# Reading a Nanobody Interface on a Glutaredoxin Domain

On one helix of this target, a glutamate points its negative charge at the binder, close to a strand lined with tyrosine, leucine and glycine. A binder here has to satisfy a charge and cover a greasy surface at once. The target is a glutaredoxin domain-containing protein from Nocardia, and the binder is a nanobody. Every structure and outcome below was computed by a prediction model, not measured, so whether any design really binds is unknown.

The target sequence: MPSRDVELYMHGTPDHPRTAHSLLACRMLAYHGITYTAYDILTDQPARKRAQTASGVGMWPQVFADSEYLGGTEVLTELLRSGQLRSDRNATQP

The starting nanobody: QVQLVESGGGLVQPGRSLRLSCAASGYISSLSAVAWYRQAPGKQRELVASITSSGITNYADSVKGRFTISRDNGKNTVYLQMNSLKPEDTAVYYCNVPLSGYWGQGTQVTVSS

Folding the sequences together gives this model.
Amino acid sequence: MPSRDVELYMHGTPDHPRTAHSLLACRMLAYHGITYTAYDILTDQPARKRAQTASGVGMWPQVFADSEYLGGTEVLTELLRSGQLRSDRNATQP
Amino acid sequence: QVQLVESGGGLVQPGRSLRLSCAASGYISSLSAVAWYRQAPGKQRELVASITSSGITNYADSVKGRFTISRDNGKNTVYLQMNSLKPEDTAVYYCNVPLSGYWGQGTQVTVSS
Repeated sequence: MPSRDVELYMHGTPDHPRTAHSLLACRMLAYHGITYTAYDILTDQPARKRAQTASGVGMWPQVFADSEYLGGTEVLTELLRSGQLRSDRNATQP
Repeated sequence: QVQLVESGGGLVQPGRSLRLSCAASGYISSLSAVAWYRQAPGKQRELVASITSSGITNYADSVKGRFTISRDNGKNTVYLQMNSLKPEDTAVYYCNVPLSGYWGQGTQVTVSS
């Protein structure tokens, strides 16, 4: 099944998140098995501008899927919990 | 899954108000988020506001303090109350369930100076 192209614009990197909201977003994506590309808006100014222009907000983190801005950490958590955003999980199939 | 139909657009003078409605064909209480977007001629579609099933809201900076998103799960409807309208709010407004792939017809809002 095709996966979505998930992007996370965050403070810091997944290995070194710099805020609690960025840390939680990374943990939620990892827990749900979502593959994503992360951009550190503290060091990547073009990514910061691109995301802010597309989303229209100056708050972080910002989550996109298939170039659609979804929201921040709280919206992400709701989308993951509901299954609206999910991974292609079939690792246990015989 | 859930189909959404927008209504409530129109032509209004600057400073006036409109209330947009987004009626759902399925129950929206099981969905994580519903959002309003807008697209003006020659511009990319942008998020205006979103609301989660728990009632957490998010707004574009350009509309904060003027627009209010709300949901009524009993009526399967999400609303966008738009106050203090400006000419730059002129656009087609769409409601959407994020990642659904469904985009309704939209509703035109025109703010004439």

Residues are numbered sequentially along each chain, not by an antibody scheme. The glutamate is the target's Glu78. In the starting model, the binder's Ser53 and Ser54, in the second binding loop (CDR2), hydrogen-bonded to it, while Thr52 packed against it. Ile56 lay on the target's Glu74, and framework residue Leu47 covered Tyr69. Asp61 bonded to the backbone of Gly56 and Gly58. In the third loop (CDR3), Leu99 sat among the target's Arg4, Ala65, Leu70 and Leu85. This design was the first baseline.

## Leucine 31 to isoleucine, serine 53 to leucine

Leu31, in the first loop (CDR1), only grazed the target's Gln84. Ser53 hydrogen-bonded to Glu78. Given both swaps, the binder would likely bind the target better, and the variant became the baseline. Ile31 still only grazed Gln84, and Leu53 made just slight contact with Glu78. Elsewhere, Ala33 gained a backbone hydrogen bond to Gln84. The contacts do not clearly explain the gain, and the two swaps were not separated.

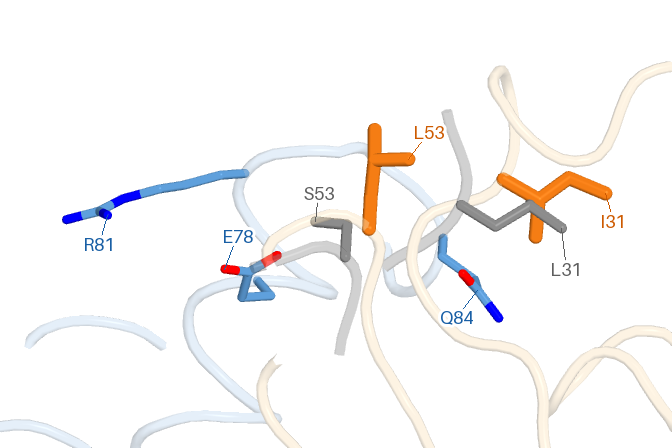
Serine 53 to leucine and leucine 31 to isoleucine near the target's Glu78, Arg81 and Gln84, with old side chains gray, new ones orange and target residues blue. Here and below, any dashes link polar atoms that lie close in one sampled model; the text goes by what most predictions agree on, which may be fewer bonds.

## Serine 54 to tyrosine, asparagine 58 to glycine

Ser54 hydrogen-bonded to Glu78, and Asn58, also in CDR2, lightly touched Tyr69, Leu70, Gly71 and Val75. Under this pair, predicted binding to the target was far worse, and the baseline stood. The model gave no reliable placement, so no new contacts can be read. The large tyrosine may have been too bulky for serine's place beside Glu78, though glycine's share is unknown.

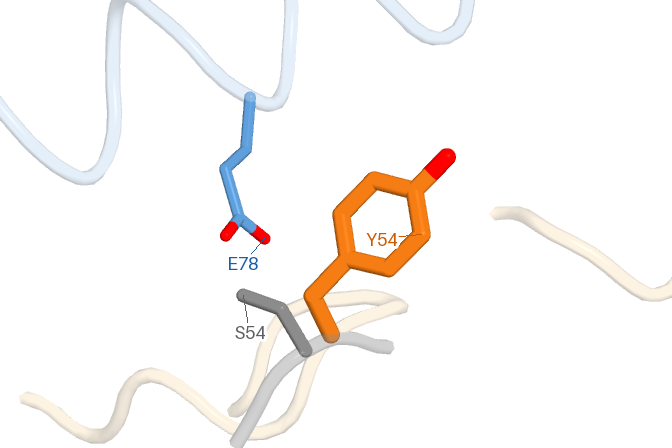
Serine 54 to tyrosine beside the target's Glu78.

## Isoleucine 31 to leucine, serine 32 to histidine

Ile31 grazed Gln84, while Ser32 held the same target residue through a backbone hydrogen bond. The model said that this pair weakened the interface with the target, so the baseline was kept. Leu31 had no lasting contact. His32 kept the backbone bond and packed on Ser82, so the listed contacts do not account for the loss.

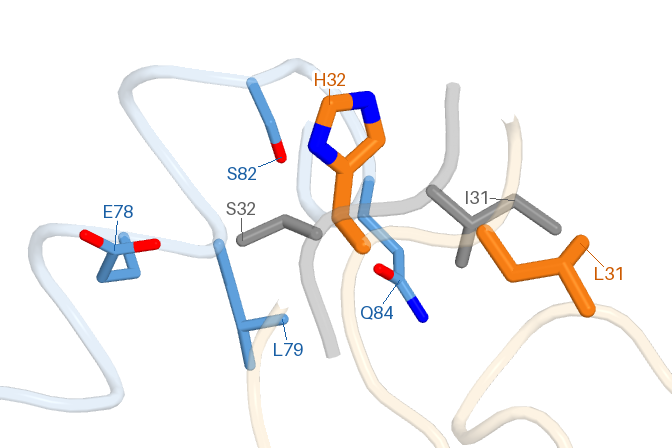
Serine 32 to histidine and isoleucine 31 to leucine near the target's Glu78, Leu79, Ser82 and Gln84.

## Alanine 33 to asparagine

Ala33, in CDR1, made a backbone hydrogen bond to Gln84. The predicted effect of this swap on binding was detrimental, and the baseline did not change. Asn33 packed on the target's Leu79, but the bond to Gln84 was gone. A polar side chain pressed against leucine was probably a poor exchange for it.

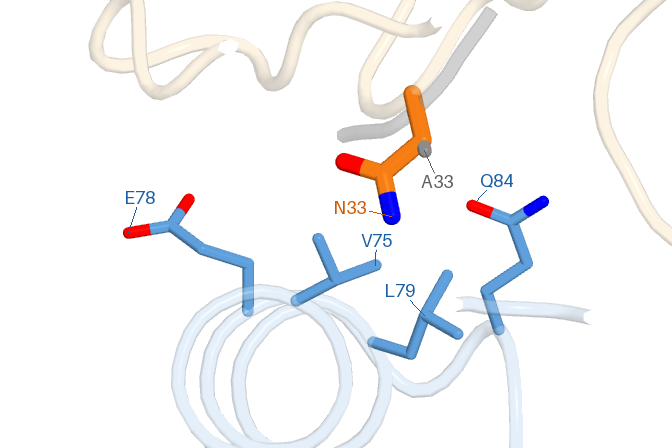
Alanine 33 to asparagine near the target's Val75, Glu78, Leu79 and Gln84.

## Isoleucine 56 to lysine

Ile56, in CDR2, packed on Glu74 and Glu78. The swap was predicted to render the binder far less potent than the baseline, which was retained. On charge alone, a lysine facing two glutamates looks sensible. With no dependable pose, the model offers no contacts to explain why it failed here.

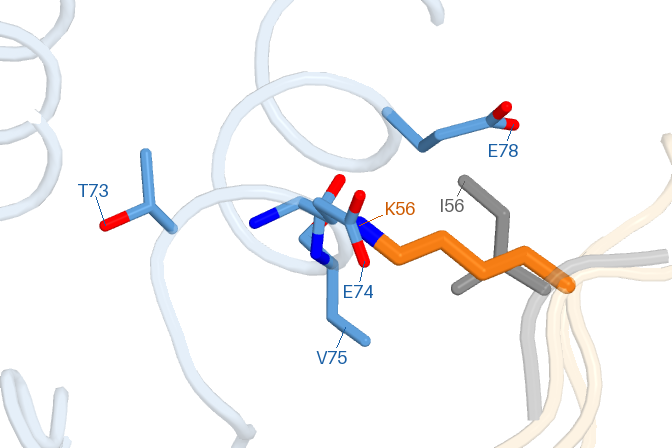
Isoleucine 56 to lysine, laid onto the earlier design's pose, near the target's Thr73, Glu74, Val75 and Glu78.

## Tyrosine 102 to phenylalanine

Tyr102, in CDR3, had no steady contact with the target. With this swap applied, binding was presumably maintained at about the same level, and the baseline was left as it was. Phe102 made no steady contact either. The lost hydroxyl group apparently did little for binding.

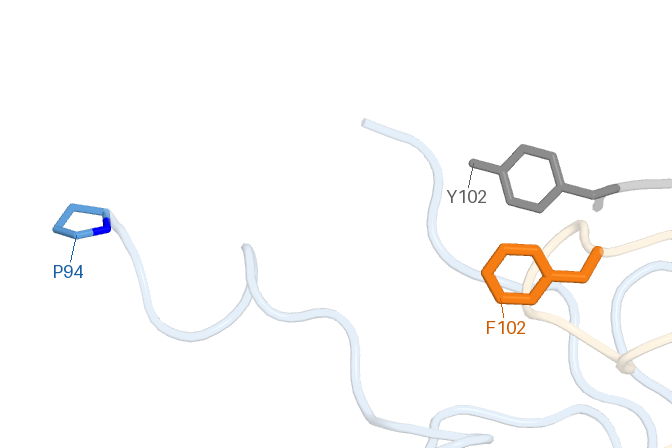
Tyrosine 102 to phenylalanine near the target's Pro94.

## Threonine 52 to glycine

Thr52, in CDR2, packed on Glu78. Given this swap, the binder would likely bind the target much worse, and the baseline held. The pose could not be trusted, so no contacts are available for Gly52. Glycine has no side chain to pack with, which may be enough to explain the loss.

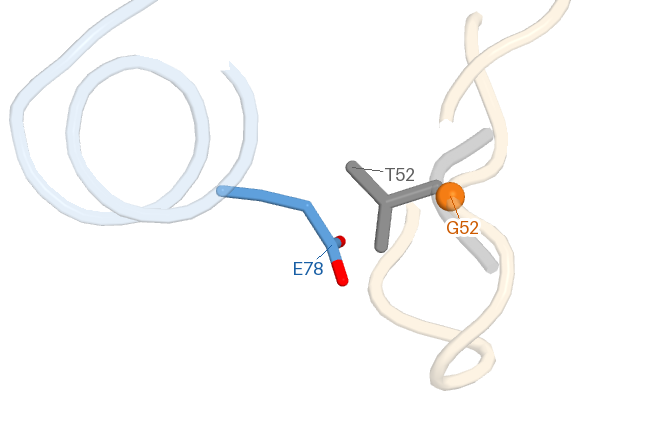
Threonine 52 to glycine beside the target's Glu78.

## Leucine 99 to lysine

Leu99 packed on Arg4, Ala65, Leu70 and Leu85, and its backbone hydrogen-bonded to Arg4. Under this swap, predicted binding was far worse, and the baseline was not replaced. The model reached no firm placement for the variant. A charged side chain was probably ill suited to a spot lined by alanine and leucines.

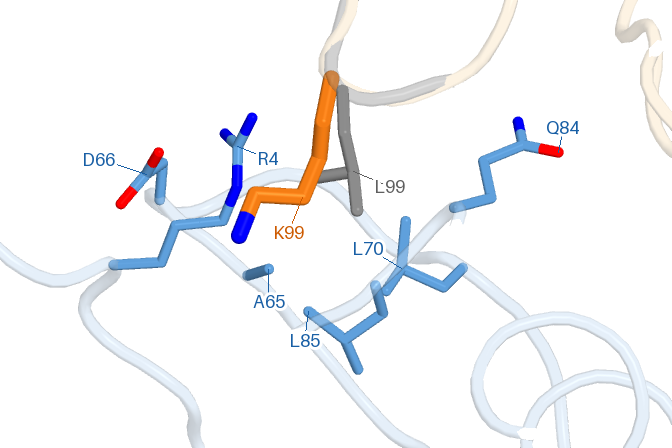
Leucine 99 to lysine, laid onto the earlier design's pose, near the target's Arg4, Ala65, Asp66, Leu70, Gln84 and Leu85.

## Alanine 33 to proline, serine 54 to asparagine

Ala33 held Gln84 through its backbone, and Ser54 hydrogen-bonded to Glu78. The model said that this pair greatly weakened the interface with the target, and the baseline remained. No contacts could be assigned with confidence. Proline's rigid ring may have disturbed the backbone at position 33, but asparagine 54 could equally have contributed.

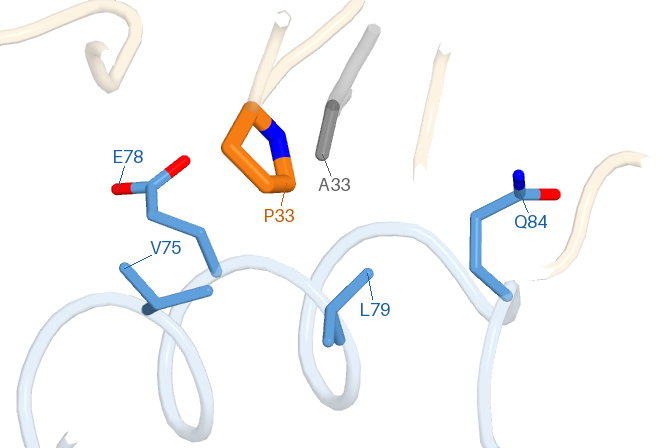
Alanine 33 to proline near the target's Val75, Glu78, Leu79 and Gln84.

## Alanine 33 to leucine

Ala33 still offered only its backbone bond to Gln84. The predicted effect of this swap on binding was favorable, and the variant became the new baseline. Leu33 kept that bond and also packed on Leu70, Val75 and Leu79, while Asp61 lost its packing on Val57. The likely reason is that a larger nonpolar side chain covered a nonpolar patch that alanine had left mostly untouched.

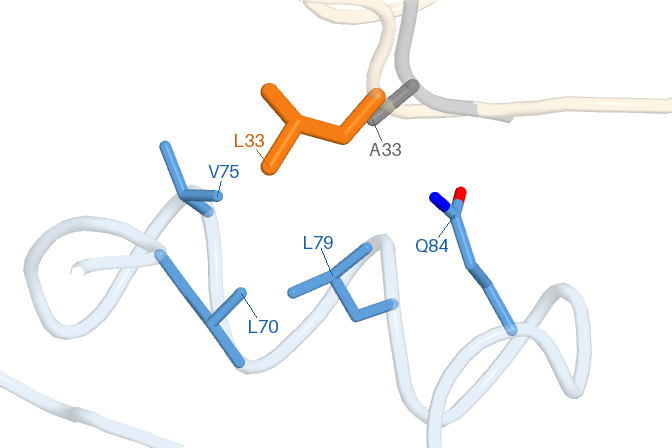
Alanine 33 to leucine near the target's Leu70, Val75, Leu79 and Gln84.

## Isoleucine 31 to arginine, isoleucine 56 to leucine

Ile31 grazed Gln84, and Ile56 packed on Glu74, Val75 and Glu78. The pair was predicted to render the binder less potent than the baseline, which stayed in place. Arg31 found no steady partner. Leu56 kept both glutamates but lost Val75, which may have contributed; the swaps were not tested apart.

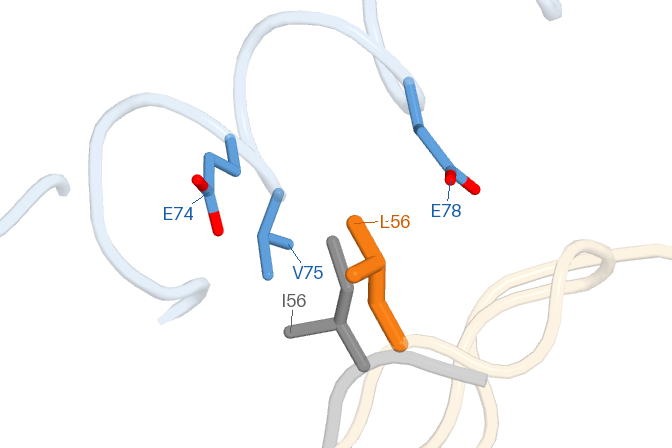
Isoleucine 56 to leucine near the target's Glu74, Val75 and Glu78.

## Leucine 33 to isoleucine, tyrosine 59 to tryptophan

Leu33 packed on Leu70, Val75 and Leu79 and kept its backbone bond to Gln84. Tyr59, in CDR2, brushed Val57. With both swaps applied, binding was presumably much reduced, and the baseline was unchanged. Ile33 kept Leu79 and the backbone bond but lost Leu70 and Val75, while Trp59 still only brushed Val57. The lost nonpolar packing is a plausible cause, though tryptophan's part cannot be excluded.

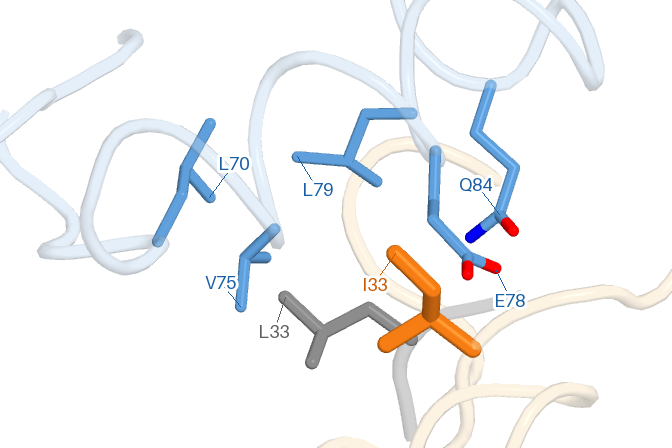
Leucine 33 to isoleucine near the target's Leu70, Val75, Glu78, Leu79 and Gln84.

## Proline 98 to asparagine, leucine 99 to isoleucine

Pro98 made a backbone hydrogen bond to Gln84, and its neighbor Leu99 filled the site around Arg4, Ala65, Leu70 and Leu85. Given these swaps, the binder would likely bind the target much worse, and the baseline stayed. The model was unsure of the pose. Isoleucine is as greasy as leucine but differs in shape, so fit may matter at position 99; asparagine 98 clouds that reading.

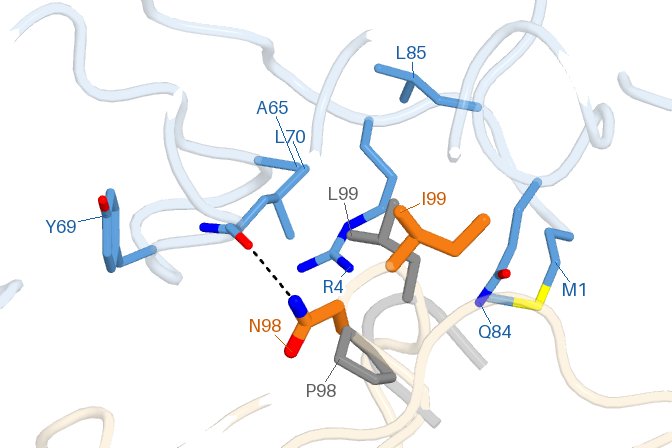
Leucine 99 to isoleucine and proline 98 to asparagine near the target's Met1, Arg4, Ala65, Tyr69, Leu70, Gln84 and Leu85.

## Leucine 53 to threonine, leucine 99 to glutamate

Leu53 made light contact with Glu78, and Leu99 kept its place beside Arg4 and the nonpolar residues. Under this pair, predicted binding was far worse, and the baseline carried on. Again there was no trustworthy pose. Glutamate might have paired with Arg4, but its charge was probably costly beside Ala65, Leu70 and Leu85. Threonine's effect remains unknown.

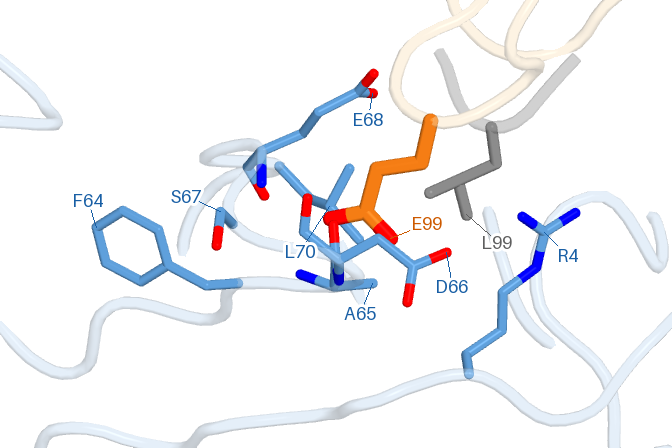
Leucine 99 to glutamate, laid onto the earlier design's pose, near the target's Arg4, Phe64, Ala65, Asp66, Ser67, Glu68 and Leu70.

## Serine 32 to valine, asparagine 58 to isoleucine

Ser32 hydrogen-bonded to Glu78 and, through its backbone, to Gln84. Asn58 barely reached Val57 and Tyr69. The model said that this pair greatly strengthened the interface with the target, and the variant became the baseline. Val32 kept the backbone bond and packed on Glu78, Leu79 and Ser82. Ile58 packed on Tyr69, Gly71 and Val75, and Leu53 gained a backbone bond to Glu78. Added nonpolar packing probably outweighed the lost serine bond, but the two shares are unknown.

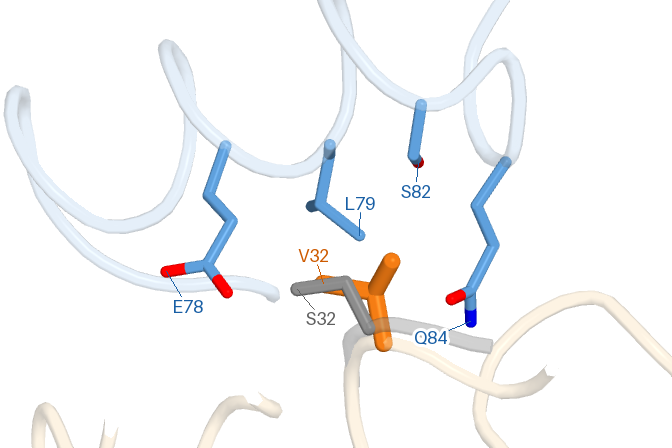
Serine 32 to valine near the target's Glu78, Leu79, Ser82 and Gln84.

## Tyrosine 59 to histidine, proline 98 to lysine

Tyr59 brushed Val57, and Pro98 lightly touched Glu68, Leu70 and Gln84. The predicted effect of this pair on binding was favorable, and the variant became the baseline. His59 still only brushed Val57. Lys98 packed on Glu68 and hydrogen-bonded to the backbone of Tyr69, while Leu99 added packing on Leu79 and Gln84. Val32 now packed on Gln84, having lost its backbone bond there and its contacts with Glu78 and Leu79. Lysine's positive charge beside Glu68 is a likely contributor, though histidine was not tested alone.

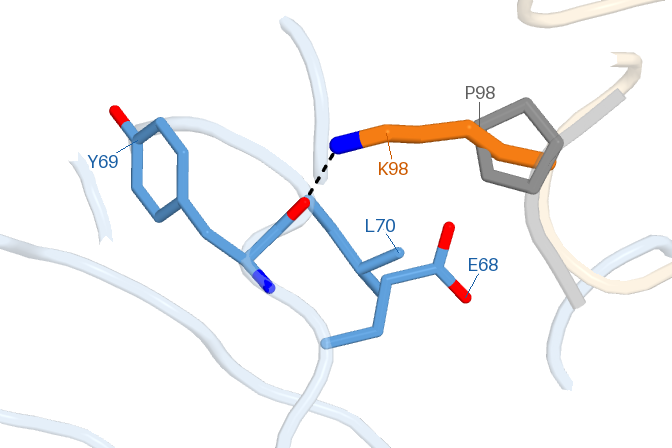
Proline 98 to lysine near the target's Glu68, Tyr69 and Leu70.

## Isoleucine 56 to glutamate, leucine 99 to phenylalanine

Ile56 packed on Glu74, and Leu99 on Arg4, Leu70, Leu79 and Gln84, with its backbone bond to Arg4. The pair was predicted to render the binder far less potent than the baseline, which was kept. The pose shifted. Glu56 lay close to Glu74, where like charges probably repelled, though it packed on Val75. Phe99 kept the Arg4 bond and much of its packing, but Leu33 lost Val75 and Leu47 lost Tyr69. Phenylalanine's own effect remains unclear.

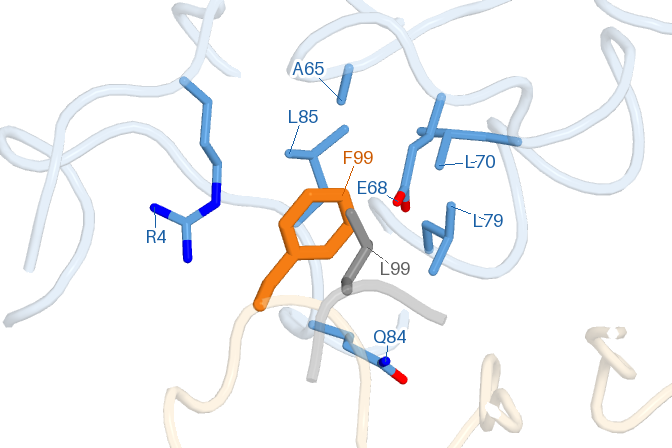
Leucine 99 to phenylalanine near the target's Arg4, Ala65, Glu68, Leu70, Leu79, Gln84 and Leu85.

## Asparagine 96 to proline, leucine 99 to phenylalanine

Asn96, in CDR3, barely met Glu68, while Leu99 held the same contacts as before. With both swaps applied, binding was presumably reduced, and the baseline stood. Pro96 had no steady contact. Phe99 packed on Arg4, Ala65, Asp66, Glu68 and Leu70 but lost Leu79, Gln84 and the backbone bond to Arg4. Those losses may explain the result, even though Val32 regained Glu78, Leu79 and its bond to Gln84.

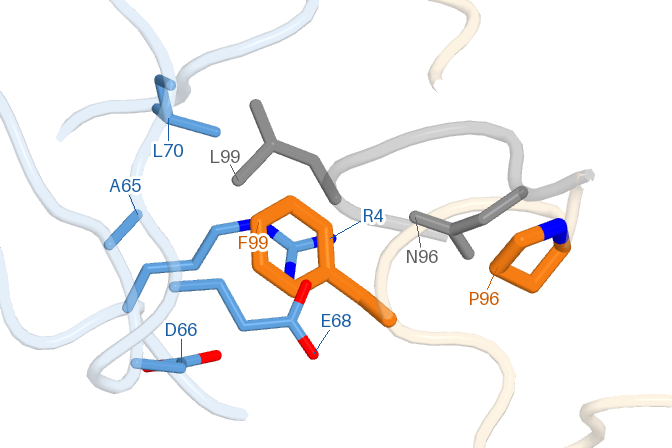
Leucine 99 to phenylalanine and asparagine 96 to proline, with the old binder laid onto the new pose, near the target's Arg4, Ala65, Asp66, Glu68 and Leu70.

## Isoleucine 58 to asparagine, lysine 98 to proline

Ile58 packed on Tyr69 and Gly71. Lys98 packed on Glu68 and bonded to the backbone of Tyr69. Given this pair, which restored two earlier residues, the binder would likely bind the target much worse, and the baseline was retained. Asn58 and Pro98 made only faint contacts, and Leu99 lost Leu79 and Gln84. The loss of nonpolar cover and of a positive charge near Glu68 fits the drop, but the shares cannot be divided.

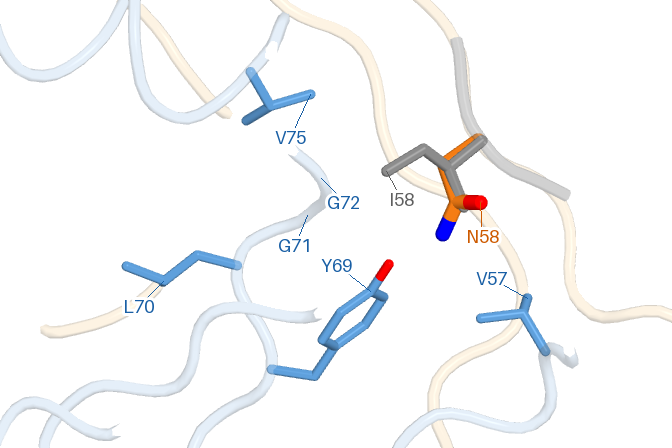
Isoleucine 58 to asparagine near the target's Val57, Tyr69, Leu70, Gly71, Gly72 and Val75.

## The final design

The best design overall was the variant that brought in histidine 59 and lysine 98, on top of isoleucine 31, valine 32, leucine 33, leucine 53 and isoleucine 58. It was predicted to bind far better than the starting nanobody.

Its sequence: QVQLVESGGGLVQPGRSLRLSCAASGYISSIVLVAWYRQAPGKQRELVASITLSGITIHADSVKGRFTISRDNGKNTVYLQMNSLKPEDTAVYYCNVKLSGYWGQGTQVTVSS

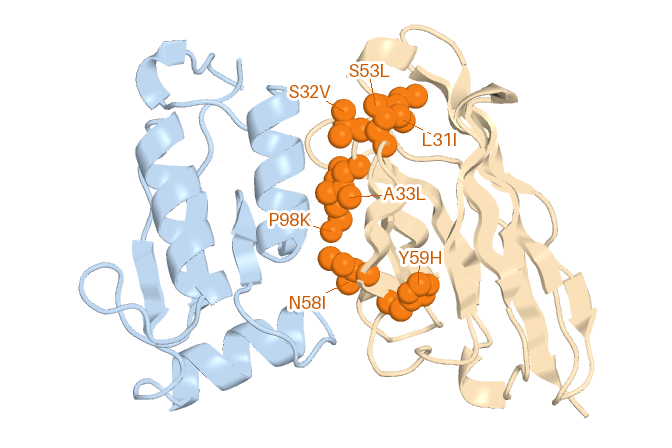
The whole final complex, with the target pale blue, the binder pale orange, and the side chains that differ from the start shown as orange spheres.

## What this target wants from a binder

The predictions favor a nonpolar core with polar contacts around it. Position 33 gave the clearest lesson: leucine, tested alone, reached Leu70, Val75 and Leu79 and helped, while asparagine alone hurt. Position 99 favored leucine. Lysine alone was strongly unfavorable there, and isoleucine, glutamate and phenylalanine all appeared in losing pairs.

Around Glu78, the predictions favor keeping threonine at 52 and a small serine at 54; tyrosine and asparagine at 54 both lost, though always with a partner swap. At 56, isoleucine did best. Lysine alone failed badly, and leucine and glutamate lost in pairs, so a nearby glutamate is no guarantee that a positive charge will help.

Valine at 32, isoleucine at 58 and lysine at 98 look promising, the last beside Glu68, but each arrived with a partner and its separate worth is unproven. The same doubt covers isoleucine 31, leucine 53 and histidine 59. Position 102 tolerated the loss of its hydroxyl. Above all, the predictions advise against placing charge among the target's nonpolar residues at 99, or trimming the side chain at 52.